Side-chain preferences of a nanobody designed against Cystobacter fuscus immunity protein 50

The target was immunity protein 50 from Cystobacter fuscus, or possibly one domain of it: MDWVDLLDKTVFLRKLYPVAPSLRKVRLLEVGLLADDGDTVSIRFDLNDFPVAPPPKWIKACANTAQVRLLCIGVLGLELRGWTSNIIADIDIARSEEKGLIVTASAEGVRFRGVFEFIWVDAVSGYTQNLKEGQAHGSA

The starting binder was a 114-residue nanobody: DVQLQESGGGLVQAGGSLRLSCAASGSNTEFYQWGWWRQAPGKEREFVARIYPNGNTKLADSVKGRFTISIDSAENTLALQMNRLKPEDTAVYYCFARNSDAYWGQGTQVTVSS

This is the structural model for those sequences.
Amino acid sequence: MDWVDLLDKTVFLRKLYPVAPSLRKVRLLEVGLLADDGDTVSIRFDLNDFPVAPPPKWIKACANTAQVRLLCIGVLGLELRGWTSNIIADIDIARSEEKGLIVTASAEGVRFRGVFEFIWVDAVSGYTQNLKEGQAHGSA
Amino acid sequence: DVQLQESGGGLVQAGGSLRLSCAASGSNTEFYQWGWWRQAPGKEREFVARIYPNGNTKLADSVKGRFTISIDSAENTLALQMNRLKPEDTAVYYCFARNSDAYWGQGTQVTVSS
């Protein structure tokens, strides 16, 4: 069972990725606490895999990166320890033994864990990242 | 462009019941949260109840067992049944809905007299 099978609003994501993309070593960009409704957390991250058949408007915009924004709705528990710039995390999404869905993001010096009633795919967007000069073999 | 229209507020004696309704209209009424908040004079706005698309509900502890929240999907209407009302329930009740944006109704007054 792929992590996408645990989410709602997945039609567009599944169209782009017939096999669920890897959530290992993805760039975590944002964890948003949506305080005005009191129990939603947004999580935004880049995927390492770009779709084989991207939408035409991504091609026209010269997109090279796919980004996912999840809305994690109905907070049952929430922990965040540490935060830094340029977070490369392993994200895991699983059904809880007790109730709900567990989302974790783990990186050096950063640990996120949330438990939620359900998760919507809020957006999947394509954009252009500057690739650094020196992306030569053996760098980084 | 979403509009929320509350109805059903009024004056009621302690122990009585009221049913609030919130009708949603507009271009995007597929909400991932829909619910009620209230604000008494001189106090901060507080959560009352919400319902999610999967039918699960959440109620504030202060109203559990007395209030029930439901959706009529055919009429796109949210309801709050309020039973065994107490003077402490006196407040303006606001309908709240969220999709990519947040929407609030104008509020409806509920007054519970002793």

The site combined a hydrophobic patch on the target's strands (Leu34, Leu71, Ile73, Phe118 and Trp120) with an acidic loop (Asp36, Asp37 and Asp39). Target Lys9, Thr40, Glu117 and Asp122 offered further polar groups. The nanobody met this surface with all three CDRs and framework Trp37. Residues are numbered sequentially along each chain, without an antibody scheme. All structures and binding outcomes were computational predictions, and none was measured by experiment.

The first candidate combined Tyr32→Phe in CDR1 with Tyr52→Thr in CDR2, and was inferior to the starting design by the score. Tyr32 had rested against target Thr40, Leu71, Ile73 and Trp120. Tyr52 had hydrogen-bonded to target Asp39 and touched Ile73, Gly74, Glu117 and Phe118. The model could not place the altered binder reliably, and neither substitution could be singled out as the cause.

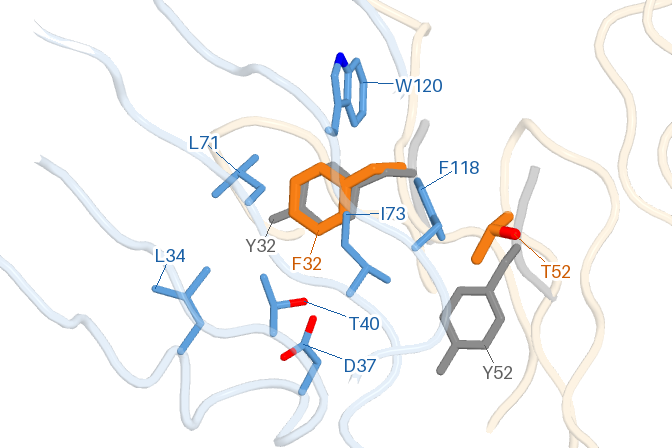
Tyr32→Phe and Tyr52→Thr are shown with target Leu71, Ile73, Phe118 and Trp120, with old side chains gray, new ones orange and target residues blue. In every panel, a dashed line is a polar contact in that particular model; the text counts only contacts that most of the models share.

Tyr52→Met with Asn54→Met, both in CDR2, gave lower predicted affinity than the start. Asn54 had only grazed target Phe118. Methionine lacks the hydroxyl that Tyr52 offered target Asp39, which may have mattered, but there was no dependable complex to inspect.

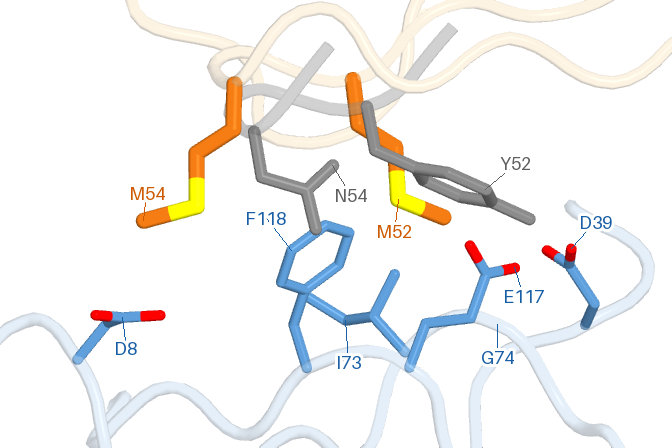
Tyr52→Met and Asn54→Met are shown with target Asp39, Ile73, Glu117 and Phe118.

Pairing Tyr52→Gln with Asn56→Asp in CDR2 made the starting design less likely to bind, by the model. Asn56 had hydrogen-bonded to target Glu117, so aspartate may have brought two negative charges together. With the binding geometry uncertain and the tyrosine also gone, that remained a guess.

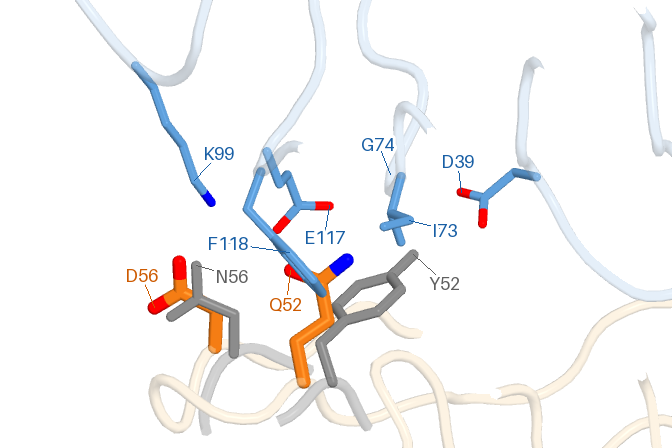
Tyr52→Gln and Asn56→Asp appear beside target Asp39, Ile73, Glu117 and Phe118.

Tyr32→Pro alone was superior to the start by the score and became the best design so far. Proline kept contact with target Ile73 and Trp120 but gave up Thr40 and Leu71. Binder Arg98 now lay against target Leu34 and Thr40, while binder Gln33 lost its packing against target Asp37. The compact ring may have made room for the arginine while restraining CDR1.

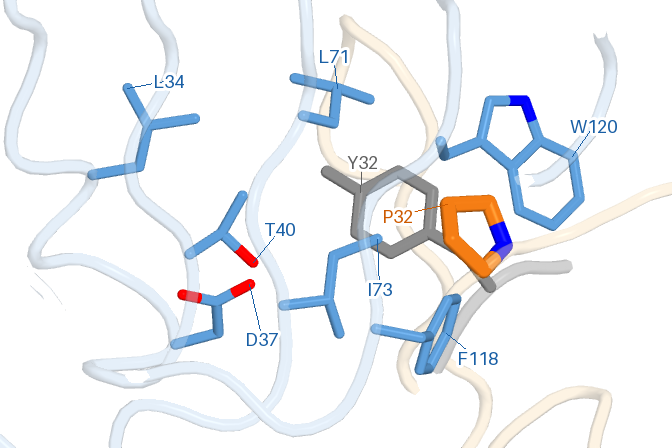
Tyr32→Pro is shown with target Leu34, Thr40, Leu71, Ile73 and Trp120.

Adding Gln33→Leu in CDR1 and Asn56→Ser raised predicted affinity, and both were carried forward. Gln33 had been hydrogen-bonding to target Asp37 and Thr40 and touching Asp39 and Ile73, whereas leucine simply leaned on Asp37. Asn56 had by then only brushed target Glu117, and serine found no steady partner. Elsewhere, binder Lys58 gained a salt bridge to target Glu117, binder Phe96 met target Asp36, and binder Ser100 hydrogen-bonded to target Asp122. The benefit may have come from this wider adjustment and could not be assigned to either substitution.

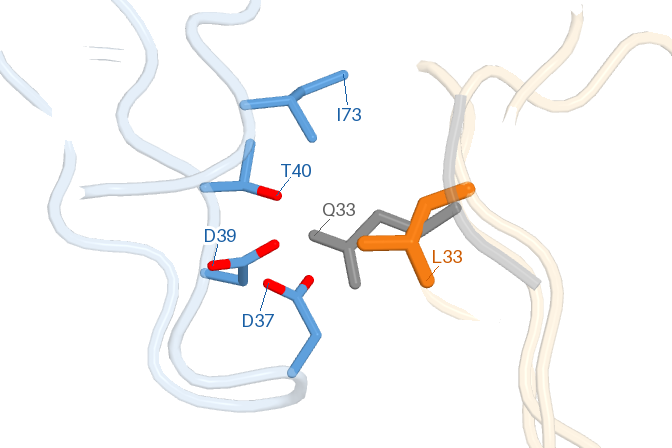
Gln33→Leu is shown with target Asp37, Asp39, Thr40 and Ile73.

Arg98→Phe in CDR3 was far inferior by the score to the best design so far. Arginine had formed salt bridges with target Asp36 and Asp37 while lying against Leu34 and Thr40. Phenylalanine offers a hydrophobic surface but cannot complement those charges, a likely reason that no convincing complex emerged.

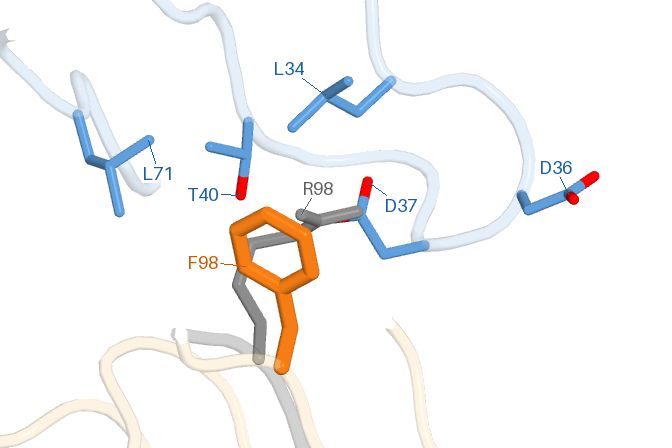
Arg98→Phe appears with target Leu34, Asp36, Asp37 and Thr40.

With Tyr52→Leu, the binder was more likely to bind, by the model, and the substitution was kept. Leucine gave up the hydrogen bond to target Asp39 and the contact with Phe118, and sat against Ile73 and Glu117. Target Glu117 exchanged its salt bridge with binder Lys58 for one with binder Arg50 and gained a hydrogen bond from binder Ser56. Arg50 lost its packing against target Asp39 but kept their charge pairing. The smaller side chain plausibly allowed this polar network to form.

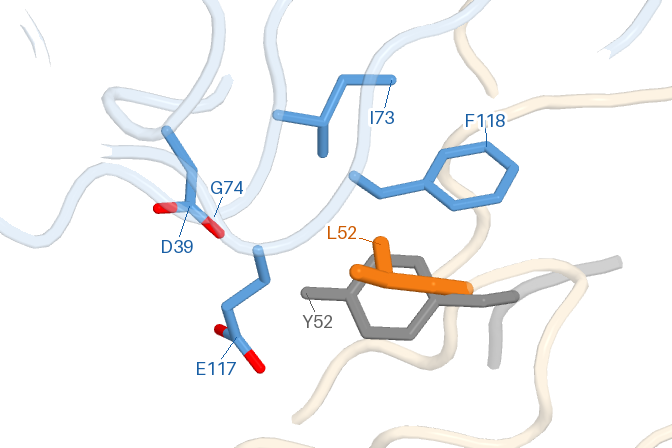
Tyr52→Leu is shown with target Asp39, Ile73, Glu117 and Phe118.

Pro32→Phe, made on the design now carrying Leu52, lowered predicted affinity sharply. Proline had fitted against target Ile73 and Trp120, while phenylalanine left the binder without a reliable placement. Hydrophobic character alone was apparently insufficient here.

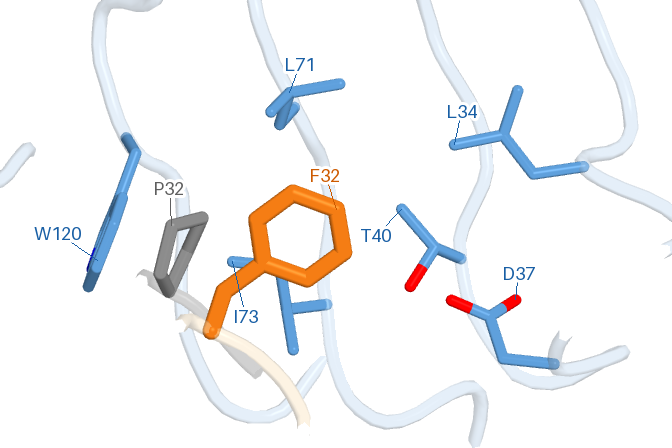
Pro32→Phe is shown among target Thr40, Leu71, Ile73 and Trp120.

Phe96→Arg in CDR3 was about level with the best design so far by the score and was not kept. Phenylalanine had touched target Asp36 and Asp37; arginine still touched the former and formed a salt bridge with the latter. Binder Lys58 also paired with target Asp39. Binder Arg98, however, gained packing against target Asp37 while losing its Asp36 salt bridge and Leu34 contact, so gains and losses may have canceled.

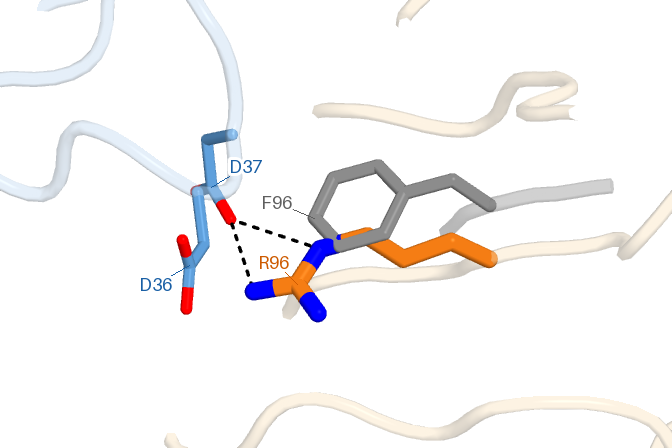
Phe96→Arg appears beside target Asp36 and Asp37.

Leu52→Val with Pro53→Tyr in CDR2 left predicted affinity essentially unchanged, and neither was adopted. Valine retained target Ile73 and touched Phe118 in place of Glu117. Tyrosine covered target Phe118 and Trp120, as proline had, and binder Lys58 gained a salt bridge to target Asp39. Similar coverage of the hydrophobic patch may explain the tie.

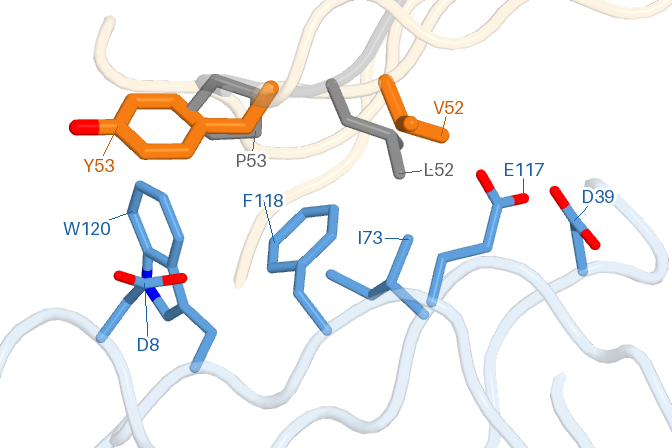
Leu52→Val and Pro53→Tyr are shown with target Ile73, Glu117, Phe118 and Trp120.

Pro32→Tyr restored the original residue and made the design much less likely to bind, by the model. Proline's fit against target Ile73 and Trp120 gave way to an uncertain binding geometry. Since the starting design had accommodated tyrosine, the interface as it had since developed may have lacked room for an aromatic ring or depended on proline's backbone shape.

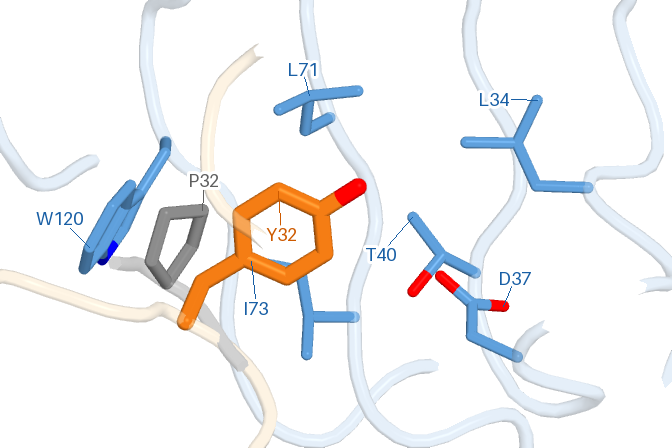
Pro32→Tyr is shown among target Thr40, Leu71, Ile73 and Trp120.

Asn99→Lys in the binder's CDR3 made no real difference by the score and was set aside. Asparagine had only skimmed target Leu71 and Asp122, and lysine skimmed Leu71 alone. The added charge found no acidic partner at this apparently peripheral position.

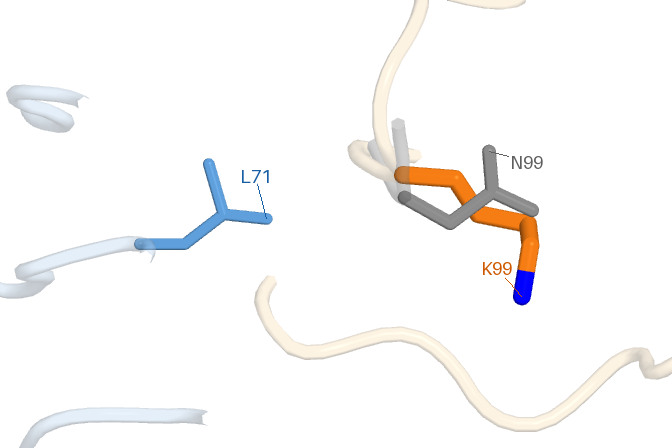
Asn99→Lys appears with target Leu71.

For Asn54→Asp together with Phe96→Tyr, predicted affinity was far lower. In the best design so far, Asn54 rested on target Phe118, and Phe96 on target Asp36 and Asp37. A charge beside the aromatic patch or a hydroxyl crowding the acidic loop could have been costly, but the model gave no trustworthy complex and neither substitution was tried alone.

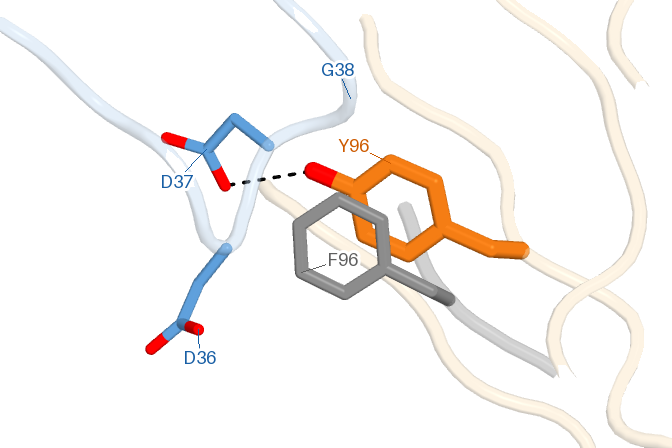
Phe96→Tyr is shown with target Asp36, Asp37 and Gly38.

The candidate with Pro32→Gln and, in CDR2, Arg50→Met was markedly inferior by the score. The binder docked differently. Gln32 only grazed target Lys9 and Trp120, where proline had sat against Ile73 and Trp120. Met50 touched target Ile73 but could not replace arginine's salt bridges to Asp39 and Glu117. Either loss could have displaced the binder.

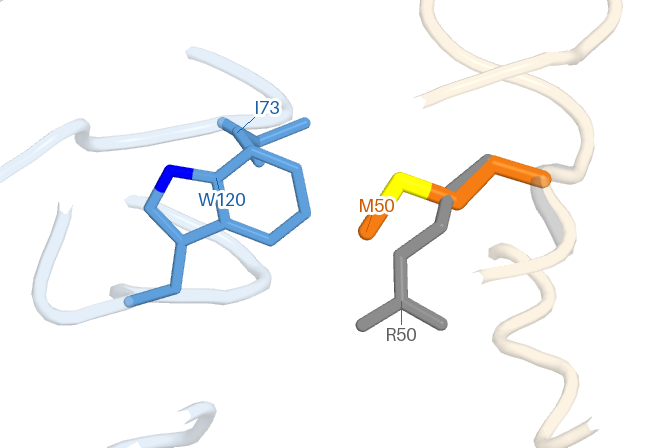
Arg50→Met is shown with target Ile73 and Trp120, with the old binder superimposed on the new pose.

Pro53→Ile gave higher predicted affinity than the best design so far and was retained. Proline had touched target Phe118 and Trp120, and isoleucine kept only Phe118. However, binder Pro32 and Leu52 now reached that ring too, suggesting that the gain came from a better hydrophobic cluster around it.

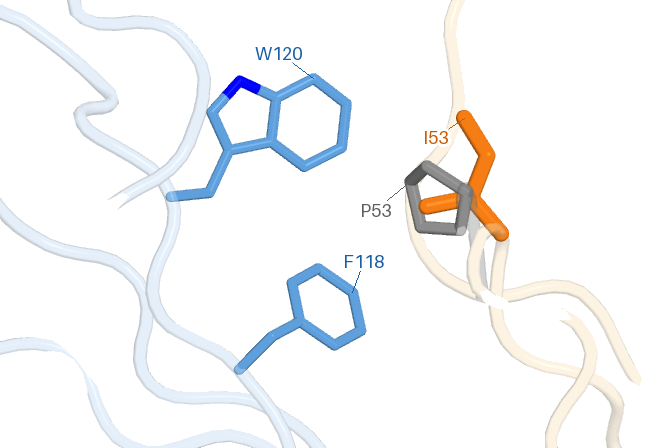
Pro53→Ile is shown with target Phe118 and Trp120.

The best design overall carried Tyr32→Pro, Gln33→Leu, Tyr52→Leu, Pro53→Ile and Asn56→Ser. It was far superior to the start by the score, and its interface was modeled with confidence.

Its sequence was: DVQLQESGGGLVQAGGSLRLSCAASGSNTEFPLWGWWRQAPGKEREFVARILINGSTKLADSVKGRFTISIDSAENTLALQMNRLKPEDTAVYYCFARNSDAYWGQGTQVTVSS

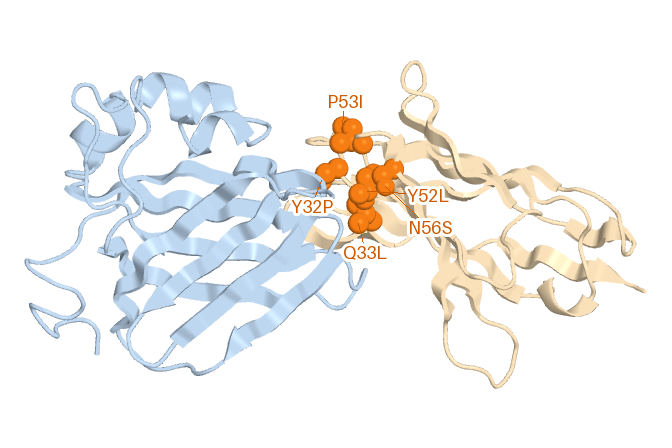
The final complex is shown with the target pale blue, the binder pale orange and the side chains that differ from the start as orange spheres.

On the target's hydrophobic patch of Ile73, Phe118 and Trp120, the predictions favored nonaromatic, nonpolar binder side chains: proline at 32, leucine at 52 and isoleucine at 53. For the acidic residues they favored two binder arginines, with Arg98 pairing with target Asp36 and Asp37, and Arg50 with target Asp39 and Glu117. Binder Leu33, Trp37 and Phe96 lined the acidic loop, and Ser56 hydrogen-bonded to target Glu117, although Leu33 and Ser56 were only tested together. The links from binder Glu30 to target Lys9 and from binder Ser100 to target Asp122 were never probed.

The predictions argued against an aromatic residue at binder position 32 in the developed interface and against trading Arg98 for phenylalanine. Removing Arg50, placing aspartate at 54 or 56, and using tyrosine at 96 or threonine, methionine or glutamine at 52 were disfavored only in paired substitutions, so those cautions are weaker. Extra positive charge at 96 or 99 brought no predicted gain, which suggests that placement mattered more than total charge on this acidic site.